# Editing a nanobody against an archaeal ferredoxin

A loop cysteine, flanked by hydrophobic residues and close to an acidic helix, marks the site on Nitrososphaerota ferredoxin that this nanobody faces. Every structure and outcome here is computed, and none has been checked by experiment.

Target: MGRKTKNVSPEPKKNHQNSQSKAFDHNLSVDVDESLCIGCCSCEIIAPKVFTIDKLKMINPKSHVHNQYGASYEKIMDAAETCPTKAIQVGERKSGKKIFPR

Starting nanobody: QVQLQESGGGLVQAGGSLRLSCAASEHTDNLIFMGWFRQAPGKEREFVAAIIRIINKAYYADSVKGRFTISRDNAKRTQYLQMSSLKPEDTAVYYCAAQELHVEPGGPYVYMYWGQGTQVTVSS

Numbering is sequential along each chain, without an antibody scheme. Residues belong to the binder unless marked as the target's.

## I55L

I55, in CDR2, rests against target D78. Is I55L beneficial, detrimental or neutral?

Prediction: Neutral, so I55 stays. Leucine keeps that contact. A50 gains target I45 and I52 gains target S42 and I45, while K57 stops packing against target D78. The two isomers seem to serve equally well.

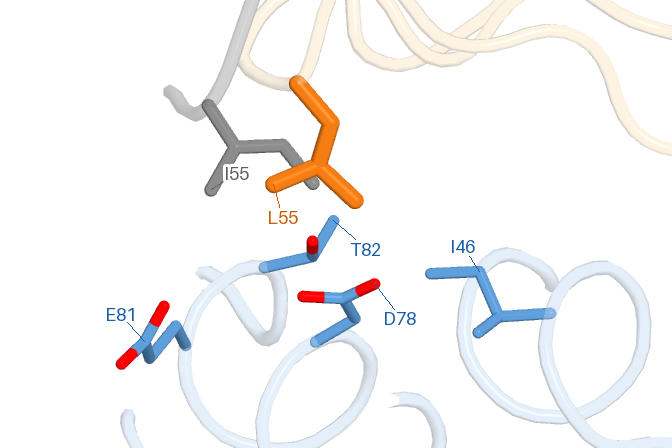
I55L is shown with the old side chain in gray, the new in orange, and target I46, D78, E81 and T82 in blue. Dashes in these pictures mark polar contacts in a single prediction; the discussion ignores those that don't recur across predictions.

## P108Y

P108, in CDR3, lies against target I38. Does the P108Y mutant retain, exceed or fall short of the binding of the best design so far?

Prediction: It falls far short. No reliable pose emerges, so contacts cannot explain the loss. Tyrosine may be too bulky, or the loop may need proline's rigidity.

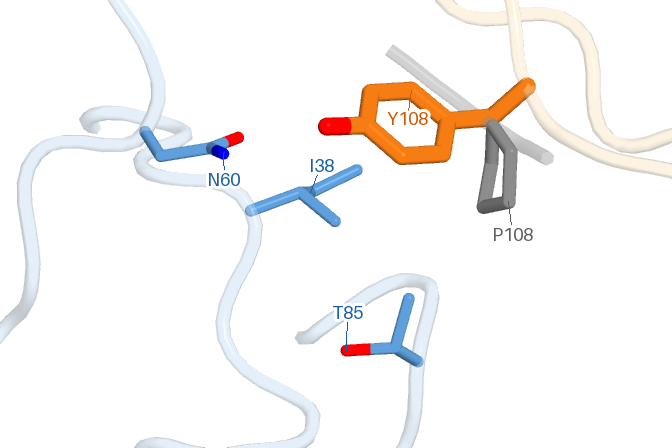
P108Y is overlaid on the earlier pose, beside target I38, N60 and T85.

## Y109L

Y109, in CDR3, only grazes target I38. Does Y109L strengthen binding?

Prediction: No, binding gets much weaker. The mutant cannot be placed on the target with confidence. Since tyrosine makes so little contact, its ring may instead support the shape of CDR3.

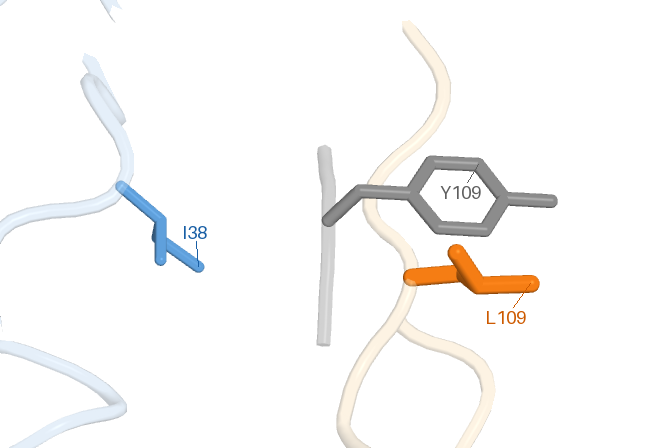
Y109L is overlaid on the earlier pose, beside target I38.

## P108G

P108G replaces the proline that meets target I38 with glycine. How does this change binding?

Prediction: It erodes binding severely, leaving no trustworthy pose. Both a large and a tiny replacement fail, suggesting that proline's constrained backbone matters more than size alone.

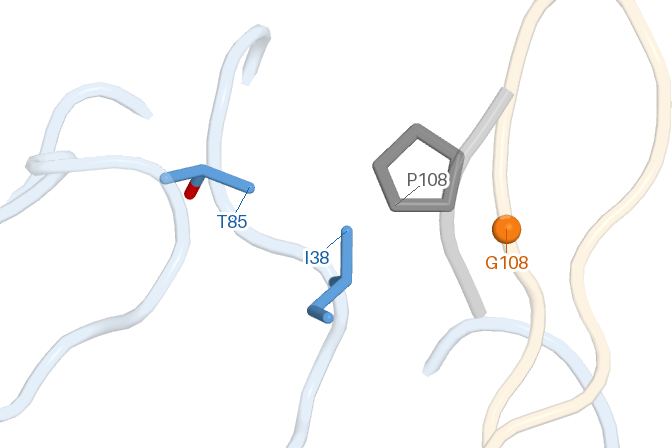
P108G is shown with target I38 and T85.

## L101F

L101, in CDR3, touches target P84. What is the effect of L101F on binding?

Prediction: Positive, and the edit is carried forward. Phenylalanine reaches target I38 and T85 as well as P84. Its broad ring probably covers these loop residues well enough to outweigh the loss of Q99's hydrogen bond to the target C41 backbone.

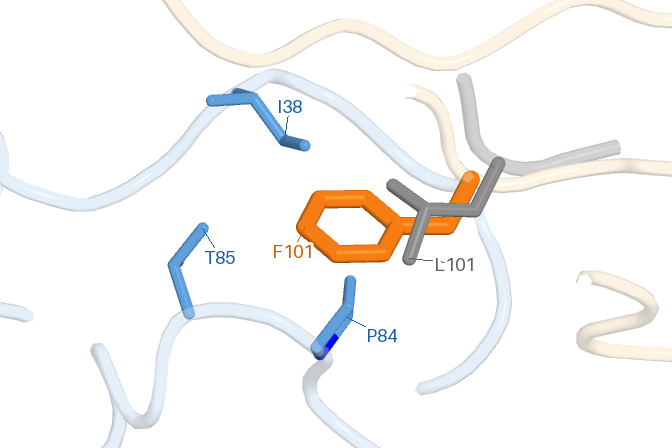
L101F is shown with target I38, P84 and T85.

## I32L

I32, in CDR1, brushes target C40, S42, T82 and P84. Is I32L beneficial, detrimental or neutral?

Prediction: Neutral, so I32 remains. Leucine settles against target P84 and Q99 regains its hydrogen bond, yet these additions bring no clear advantage.

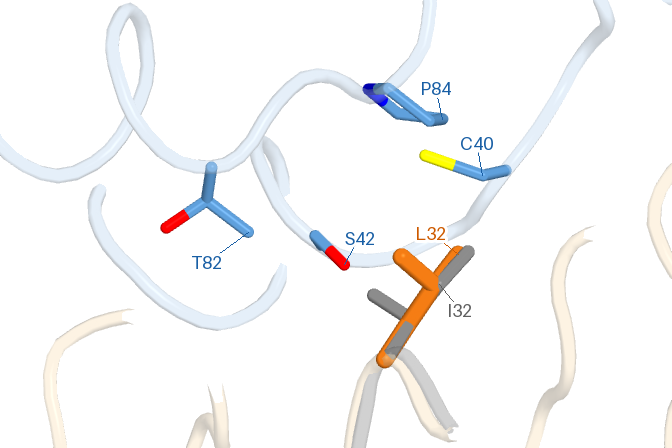
I32L is shown with target C40, S42, T82 and P84.

## Y59L

Y59, in CDR2, contacts target I46 and D78, hydrogen bonding to the latter. Does Y59L retain, exceed or fall short of the binding of the best design so far?

Prediction: It falls far short. The binder adopts a different pose, with leucine against target S42 and I45. Tyrosine probably anchors the original orientation by pairing a nonpolar ring with a hydroxyl, though this mutant cannot separate their roles.

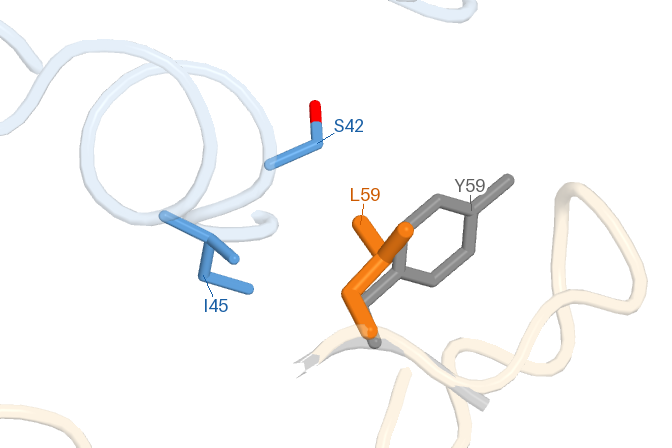
Y59L is shown near target S42 and I45, with the old binder overlaid on the new pose.

## V110P

V110, in CDR3, sits against target I38 and C40. Does V110P strengthen binding?

Prediction: No, binding gets weaker. Proline keeps both contacts and Q99's hydrogen bond returns, but F101 loses target I38 and T85, and P108 loses target I38. Restricting the backbone here likely displaces other parts of the loop.

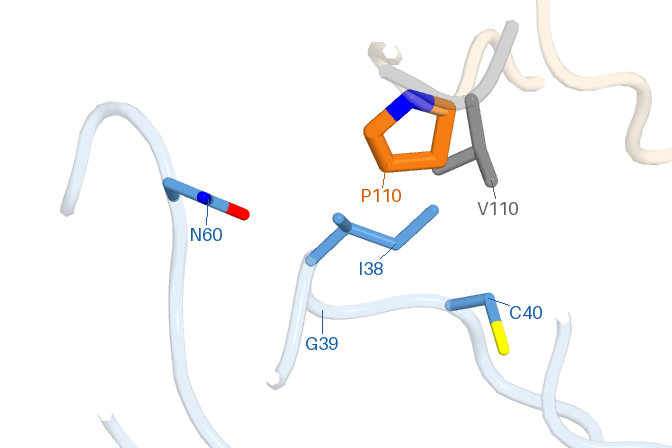
V110P is shown with target I38, G39, C40 and N60.

## I54K

I54, in CDR2, leans on target T82. How does I54K change binding?

Prediction: It boosts binding, and joins L101F in the best design so far. Lysine lies along target E81 and hydrogen bonds to its backbone. A long side chain with a positive tip plausibly suits this acidic helix, although no salt bridge appears.

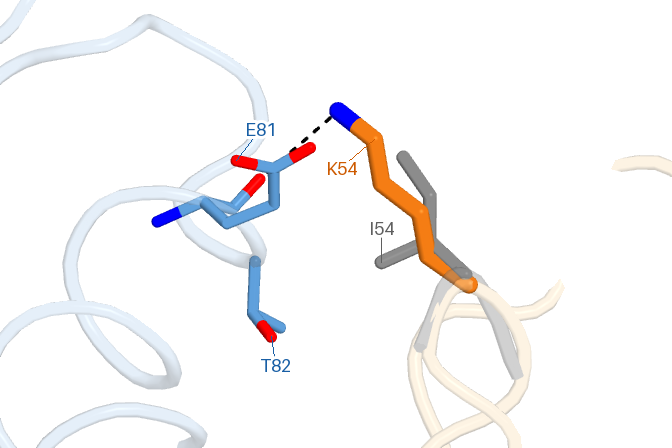
I54K is shown with target E81 and T82.

## I32M

In the best design so far, I32 rests on target P84. What is the effect of I32M on binding?

Prediction: Neutral, so the edit is left behind. Methionine keeps target P84 and adds target C40. With leucine also neutral, this position appears to tolerate several hydrophobic shapes.

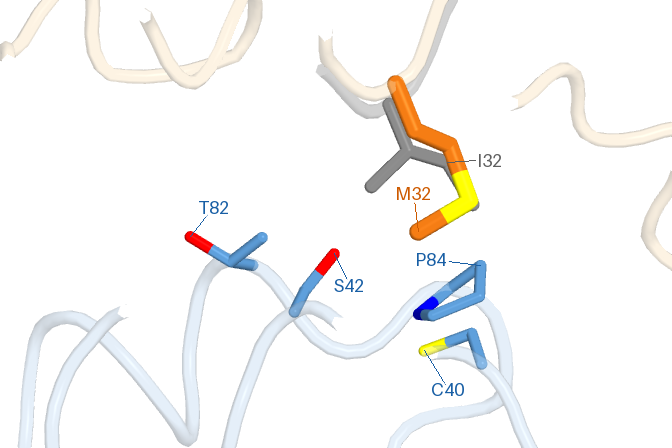
I32M is shown with target C40, S42, T82 and P84.

## Q99E

Q99, in CDR3, touches target C40 and, in the current model, again hydrogen bonds to the target C41 backbone. Is Q99E beneficial, detrimental or neutral?

Prediction: Beneficial, and it is kept alongside I54K+L101F. Glutamate preserves both interactions. I32 gains target C40, and M112 picks up target C41 as F33 loses it. A carboxylate may accept the backbone hydrogen bond better than an amide of the same reach.

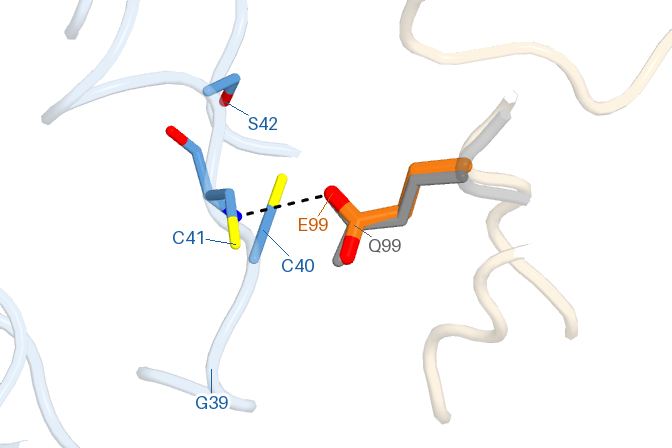
Q99E is shown with target G39, C40, C41 and S42.

## I55V

I55V shortens the CDR2 side chain resting on target D78. Does this mutant retain, exceed or fall short of the binding of the best design so far?

Prediction: It retains it, and I55 stays. Valine still meets target D78. As with leucine, the exact aliphatic shape seems unimportant.

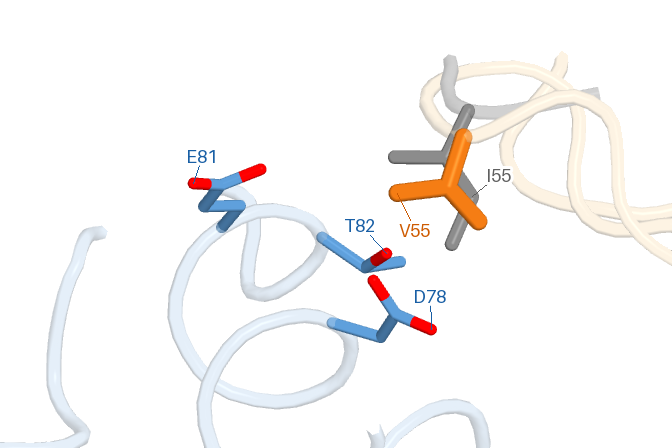
I55V is shown with target D78, E81 and T82.

## P105G

P105, in CDR3, makes no consistent contact with the target. Does P105G strengthen binding?

Prediction: No, binding stays about the same, and proline remains. Glycine also lacks a steady contact, while I32 loses target P84 and F101 loses target T85. Rigidity seems less necessary here than at P108.

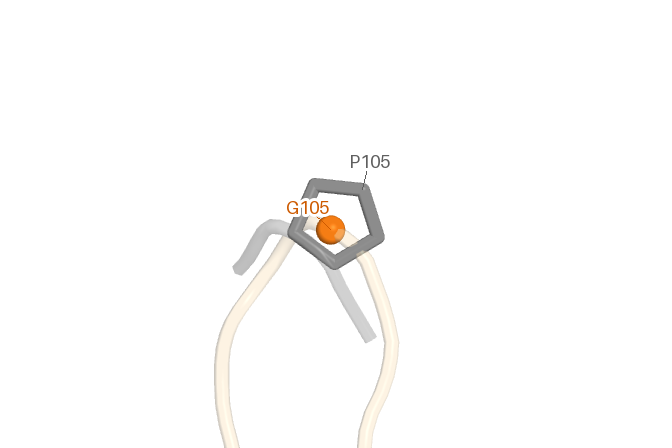
P105G is shown with no target residue close enough to draw.

## F101Y

F101 spans target I38, P84 and T85, and F101Y adds a hydroxyl to its ring. How does this change binding?

Prediction: It leaves binding essentially as is, so F101 stays. Tyrosine holds target I38 and P84 but loses T85. The shared aromatic ring is probably what gives an advantage over leucine.

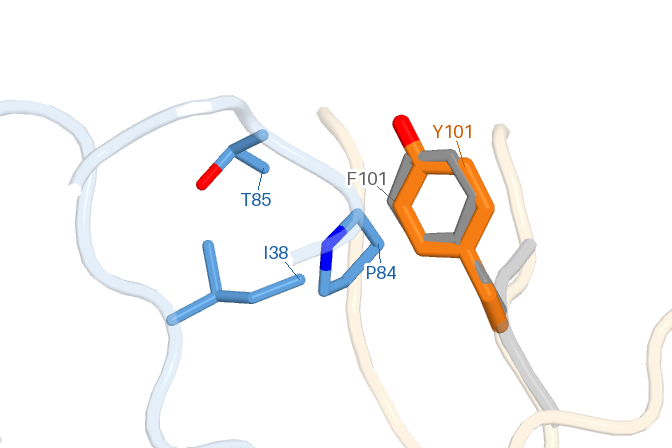
F101Y is shown with target I38, P84 and T85.

## A50P

A50, in CDR2, makes only glancing contact with target I45. What is the effect of A50P on binding?

Prediction: Strongly negative. Proline presses against target I45, but the pose shifts, separating I32 from target P84 and M112 from target C41. Proline lacks a backbone NH and may distort the strand leading into the CDR2 loop.

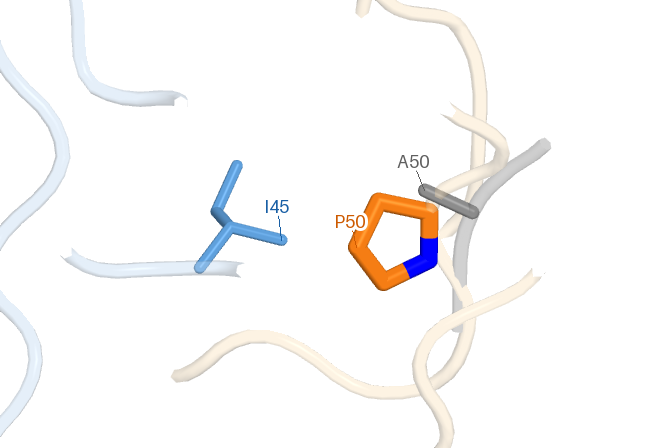
A50P is shown near target I45, with the old binder overlaid on the new pose.

## E99D

E99 contacts target C40 and hydrogen bonds to the target C41 backbone. Is E99D beneficial, detrimental or neutral?

Prediction: Detrimental, so E99 stays. Aspartate scarcely reaches either cysteine, the hydrogen bond disappears, and M112 loses target C41. Being one methylene shorter than glutamate or glutamine, it apparently supplies charge without the necessary reach.

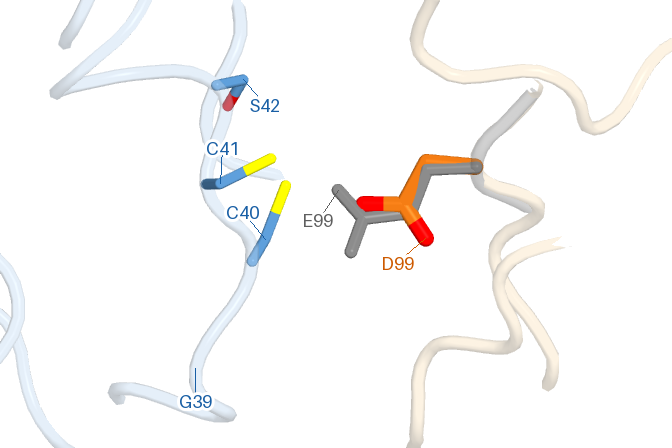
E99D is shown with target G39, C40, C41 and S42.

## I54K+Q99E+L101F

The overall best design carries I54K+Q99E+L101F. It is predicted to bind far better than the starting nanobody, with a confidently modelled interface.

Final nanobody: QVQLQESGGGLVQAGGSLRLSCAASEHTDNLIFMGWFRQAPGKEREFVAAIIRKINKAYYADSVKGRFTISRDNAKRTQYLQMSSLKPEDTAVYYCAAEEFHVEPGGPYVYMYWGQGTQVTVSS

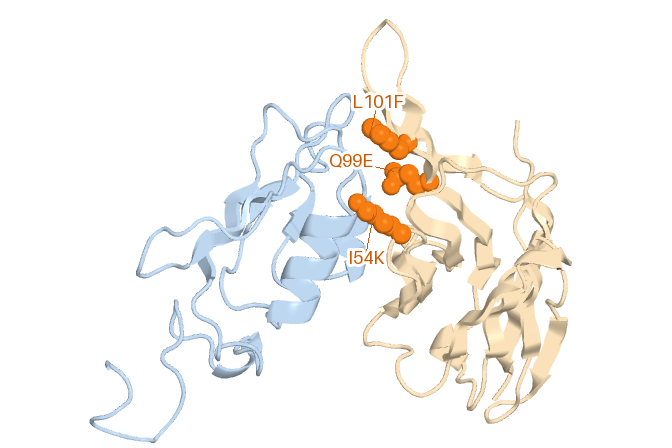
The final complex shows the target in pale blue and the binder in pale orange, with the I54K+Q99E+L101F side chains as orange spheres.

## What this target wants from a binder

At the target's loops, the predictions favor a hydrogen bond acceptor at binder position 99 long enough to reach the target C41 backbone, with glutamate the best tried. They also favor an aromatic ring at 101 across target I38 and P84. P108 and V110 cover target I38, probably with structural support from Y109.

Along the target's helices, they favor tyrosine at 59, bridging target I46 and D78, and lysine at 54, reaching the target E81 backbone. F33 and F47 cover target I45, K57 forms salt bridges with target E74 and D78, and D62 pairs with target K49, though no mutant tests these four positions.

Positions 32 and 55 accept similar hydrophobic residues, and 105 accepts glycine, all without predicted gain. The predictions argue against shortening residue 99, replacing Y59 or Y109 with leucine, giving up P108, or introducing proline at 50 or 110.